EthD is an alphaproteobacterial protein named for the degradation of ethyl tert-butyl ether. The site considered here was a largely helical surface, and the binder was an antibody Fv.

Target sequence: MIVRQAFFEGAIHSGREDAFKAYVANILMPMWLEFPGIREVRVLYAVERDEGAPAYPMVLWTQYDSREALAKALASPVRYESREATKGLLEMFDGHIHHHVFDLTLRG

Starting Fv: VH: QVQLVQSGAEVKKPGASVKVSCKASGYTSKISTSHWVRQAPGQGLEWMGYIGNFPGITKYNEKFKGKATMTSDTSASTAYMELSSLRSDDTAVYYCARLDIDDKGIREYWGQGTTVTVSS VL: DIVMTQSPSTLSASVGDRVTITCKASQSVTERLAWYQQKPGKAPKLLISDASTLQSGVPSRFSGSGSGTEFTLTISSLQPDDFATYFCQQVSAGVQTFGQGTKLEIK

Heavy- and light-chain residues carry the prefixes H: and L:, target residues have none, and numbering is sequential along each chain. All structures and binding changes came from computational prediction, and none was measured. Each trial made one or two swaps in the template, the best design up to that point, and was compared with it.

## Trial 1: L:G94R

The swap L:G94R in CDR-L3 was predicted to stabilize the complex greatly. Glycine had offered only a backbone hydrogen bond to E34, whereas arginine lay against P30, M31 and E34 and formed salt bridges with E34 and E81. Its long stem and positive tip probably suited this partly nonpolar, partly acidic patch, outweighing losses that included the H:K59 bridge to E34. This variant became the template.

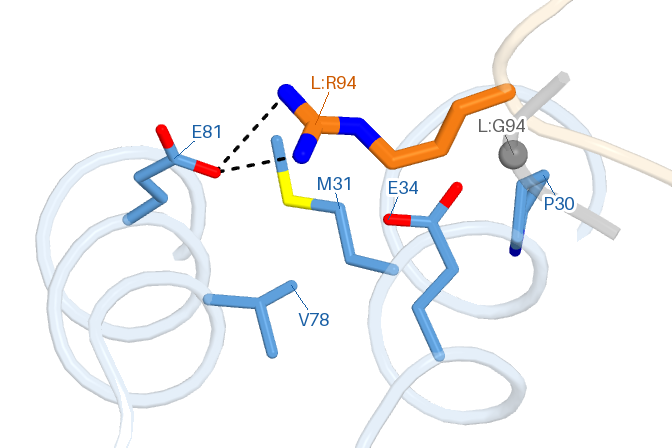
L:G94R beside P30, M31, E34, V78 and E81, with the old side chain gray, the new one orange and target residues blue. In every panel, a dashed line is a polar contact in that particular model; a bond that most other predictions lack is treated as absent in the text.

## Trial 2: H:K104L and L:R94I

Combining H:K104L in CDR-H3 with L:R94I gave weaker predicted binding. Leucine gave up the lysine's faint contact with D18. Isoleucine preserved the packing on P30, M31 and E34 but could form neither salt bridge, plausibly the greater of the two losses.

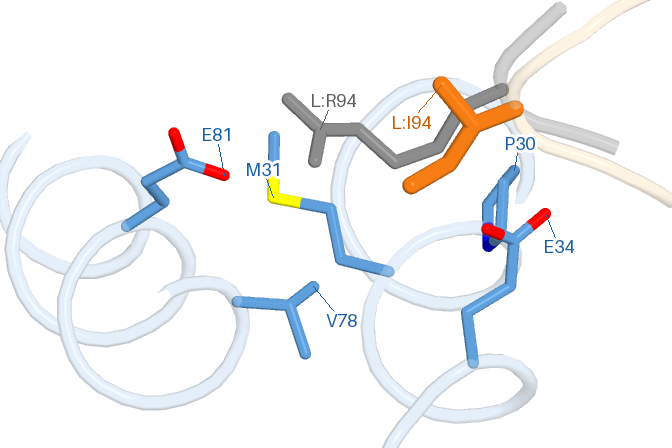
L:R94I with P30, M31, E34 and E81.

## Trial 3: H:P55D and H:G105Y

Together, H:P55D in CDR-H2 and H:G105Y in CDR-H3 were predicted to destabilize the complex severely. Proline had rested on A85, while aspartate only grazed Y23, E84 and A85. Tyrosine found no lasting partner where glycine had skirted D18, A19 and A22. Repulsion from E84 or altered loop shapes could have been responsible.

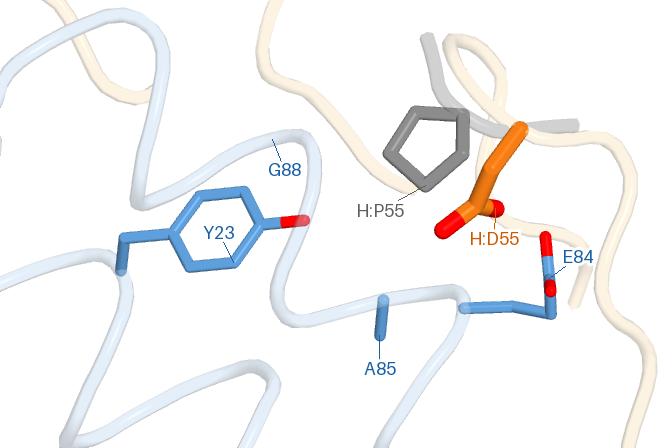
H:P55D near Y23, E84, A85 and G88.

## Trial 4: H:K59Y

Predicted binding was essentially unchanged by H:K59Y in CDR-H2. Both side chains merely brushed E34, suggesting that the lysine contributed little in this template, which was retained.

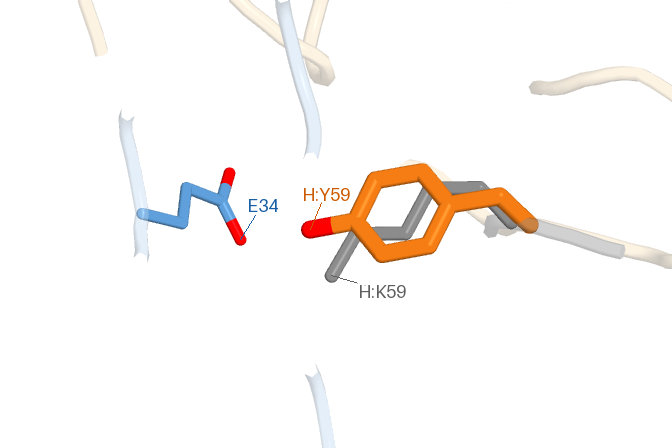
H:K59Y beside E34.

## Trial 5: H:I106V and L:R94H

With H:I106V in CDR-H3 and L:R94H, the Fv was predicted to bind far more weakly. Valine kept the packing against A22 but lost that against N26. Histidine, shorter than arginine and usually neutral, packed against E34 alone and made no salt bridge. A new bridge from H:K59 to E81 apparently could not compensate.

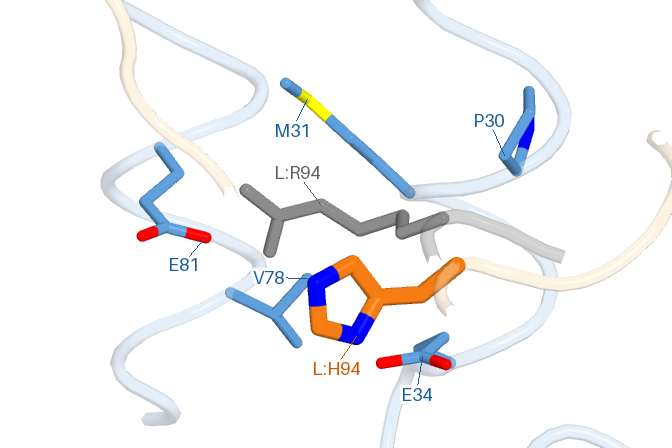
L:R94H with P30, M31, E34 and E81.

## Trial 6: H:G105N and L:R94F

A large destabilization was predicted for H:G105N combined with L:R94F. The complex could not be modelled reliably, so no new contacts were available to explain the result. Phenylalanine lacks the charge that had paired with E34 and E81, but replacing the loop glycine may also have mattered.

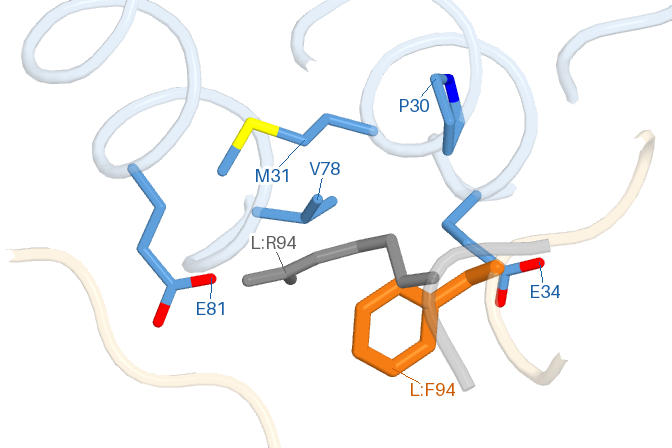
L:R94F, drawn with P30, M31, E34 and E81.

## Trial 7: H:D102T and L:R94Y

The pair H:D102T, in CDR-H3, and L:R94Y was predicted to weaken binding. Threonine kept a marginal contact with A19 and lost one with R16. Tyrosine covered P30, M31, E34 and V78 and hydrogen-bonded to E81. This broader packing seemed a poor exchange for two salt bridges, although the threonine's share was unresolved.

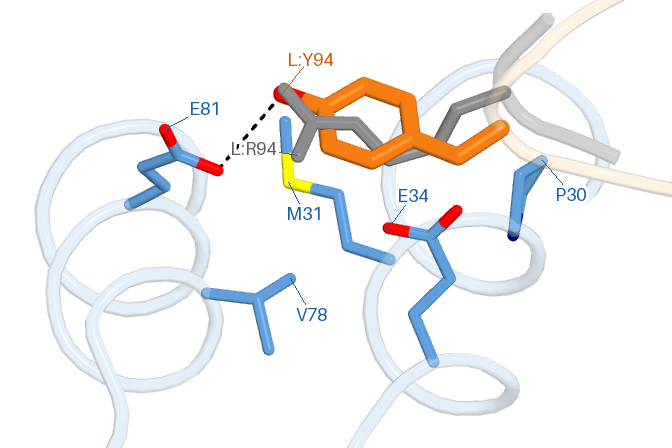
L:R94Y among P30, M31, E34, V78 and E81.

## Trial 8: L:R32T

On its own, L:R32T in CDR-L1 was predicted to destabilize the complex strongly. Arginine had lain against A25 and hydrogen-bonded to N26, whereas threonine, probably too short to reach this helix, made no persistent contact. The packing of H:P55 on A85 also disappeared.

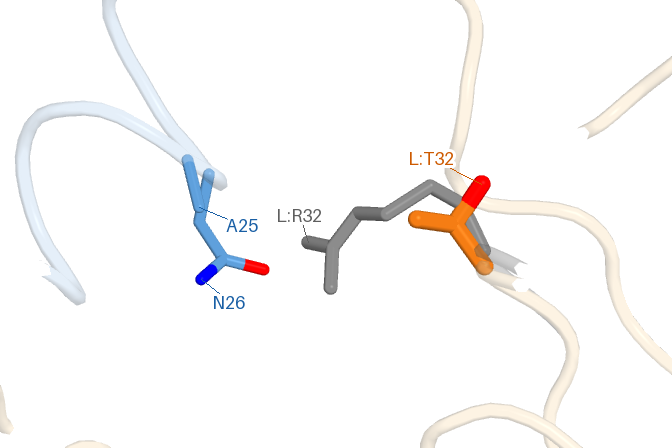
L:R32T opposite A25 and N26.

## Trial 9: H:D102W

Much weaker binding was predicted for H:D102W. Aspartate had only skimmed R16 and A19, and tryptophan held no contact. Further away, H:K30 and H:F54 lost their interactions with E91, and H:P55 its packing on A85, which suggested that the bulky ring had shifted how the heavy chain sat.

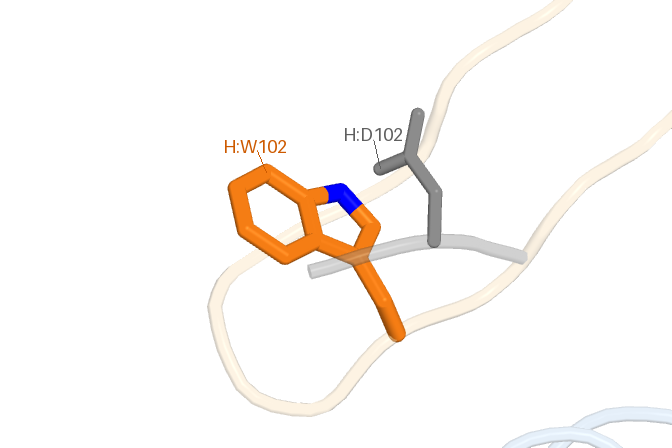
H:D102W, with the old binder laid onto the new pose and no target residue close enough to draw.

## Trial 10: H:I106L

The swap H:I106L left the predicted stability about the same. Leucine met A22 and N26 more loosely than isoleucine had, while H:I101 gained packing on A22, perhaps offsetting the loss. The swap was not carried forward.

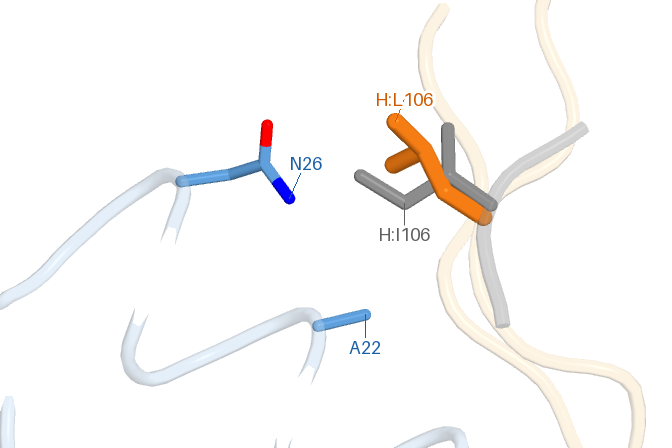
H:I106L beside A22 and N26.

## Trial 11: H:I106V and L:S92Y

The variant carrying H:I106V and, in CDR-L3, L:S92Y was predicted to bind more tightly. Serine had scarcely reached P30 and L33, but tyrosine settled against L33. Valine loosened the contacts with A22 and N26, while H:I101 packed on A22 and H:K59 regained its bridge to E34. Covering a nonpolar leucine with an aromatic ring was a plausible benefit, though neither swap was tested alone. Both entered the template.

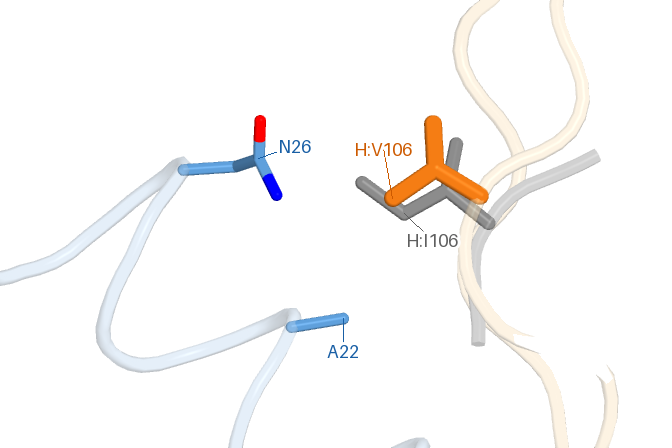
H:I106V beside A22 and N26.

## Trial 12: H:F54R and H:G56R

Two CDR-H2 swaps, H:F54R and H:G56R, made no appreciable difference to predicted binding. H:R54 replaced the phenylalanine's packing on G88 and E91 with a salt bridge to E91, possibly an even trade. H:R56, like the glycine before it, found no regular partner. Neither was kept.

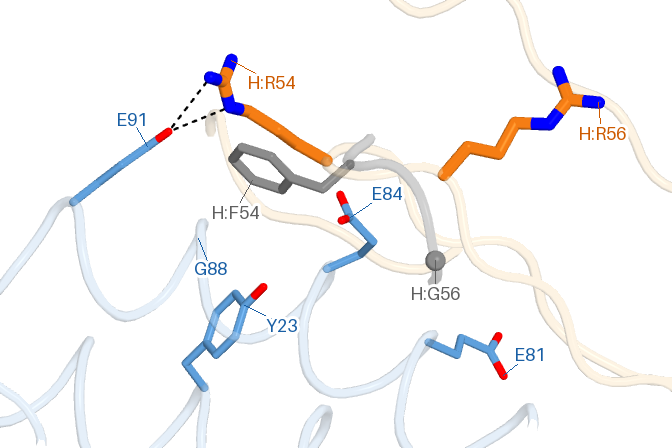
H:F54R and H:G56R with Y23, E81, E84, G88 and E91.

## Trial 13: H:K30F and H:L99E

Introducing H:K30F in CDR-H1 and H:L99E in CDR-H3 was predicted to destabilize the complex greatly. Phenylalanine packed against E91, which lysine had only brushed, but glutamate lost the leucine's light contact with N26. The bridges from H:K59 to E34 and H:D103 to R16 also vanished. A charge in place of a nonpolar residue at the base of CDR-H3 may have disturbed the loop, although the two effects were not separated.

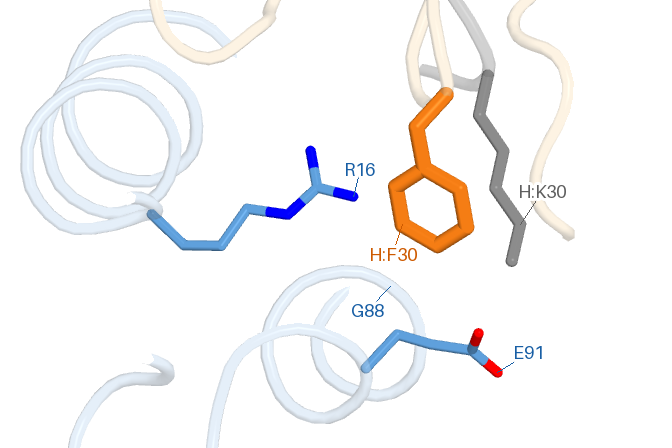
H:K30F with R16, G88 and E91.

## Trial 14: H:D103W

The Fv was predicted to bind more weakly after H:D103W in CDR-H3. The aspartate's salt bridge with R16 gave way to glancing contacts with G15, D18 and A19. At this loop of the target, complementary charge appeared more useful than bulk.

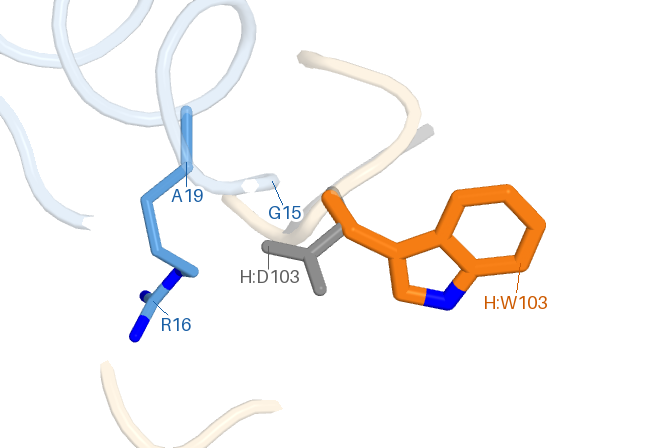
H:D103W near G15, R16 and A19.

## Trial 15: L:R94I

Made alone, L:R94I was predicted to destabilize the complex. Isoleucine again packed on P30, M31 and E34 without the arginine's salt bridges, and H:K59 switched its bridge from E34 to E81. Since the packing survived and no second swap intervened, this trial pointed to the value of the arginine's charge.

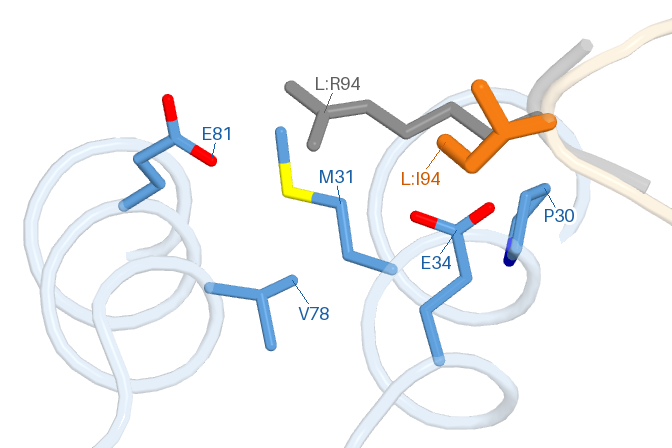
L:R94I among P30, M31, E34, V78 and E81.

## Trial 16: H:G52I and H:V106S

Tighter binding was predicted for H:G52I in CDR-H2 together with H:V106S. Where glycine had made no sustained contact, isoleucine packed against I27, and H:T33 joined it there, though H:F54 lost its packing on E91. Serine, like valine, only grazed A22 and N26. Fuller burial of the hydrophobic I27 was a likely explanation, but the swaps were not tested separately. Both were kept.

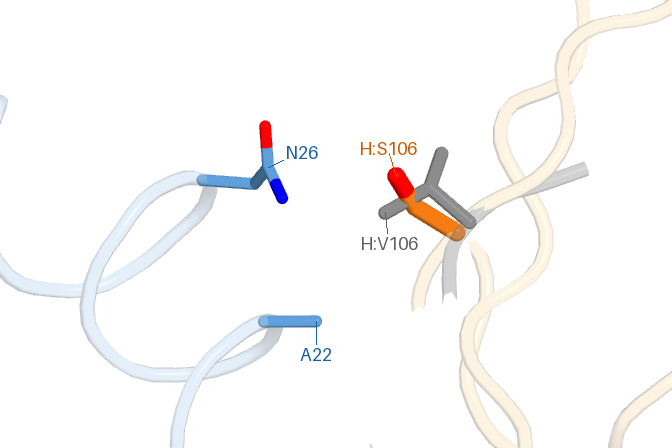
H:V106S beside A22 and N26.

## The resulting interface

The best design came from trial 16 and was predicted to bind far more tightly than the starting Fv, from which it differed by H:G52I, H:I106S, L:S92Y and L:G94R.

Final Fv: VH: QVQLVQSGAEVKKPGASVKVSCKASGYTSKISTSHWVRQAPGQGLEWMGYIINFPGITKYNEKFKGKATMTSDTSASTAYMELSSLRSDDTAVYYCARLDIDDKGSREYWGQGTTVTVSS VL: DIVMTQSPSTLSASVGDRVTITCKASQSVTERLAWYQQKPGKAPKLLISDASTLQSGVPSRFSGSGSGTEFTLTISSLQPDDFATYFCQQVYARVQTFGQGTKLEIK

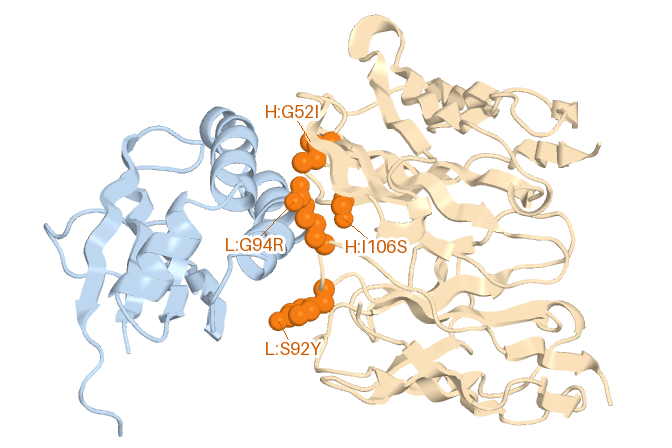
The whole final complex, with the target pale blue, the binder pale orange and side chains that differ from the start as orange spheres.

The predictions favored long or charged side chains at three positions: arginine at L:94 to cross P30 and M31 and pair with E34 and E81, arginine at L:32 to reach N26, and aspartate at H:103 to meet R16. On the less direct evidence of paired swaps, they also favored an aromatic residue at L:92 against L33 and a branched hydrophobic one at H:52 against I27. H:I31, H:I57 and H:I101 supplied further nonpolar packing but were never varied, while H:54, H:56, H:59 and H:106 tolerated some change.

The predictions argued against neutral replacements at L:94, even well-packed ones, a short side chain at L:32, and tryptophan at H:102 or H:103. With less certainty, because these swaps came in pairs, they also disfavored acidic residues at H:55 or H:99 and the loss of glycine at H:105.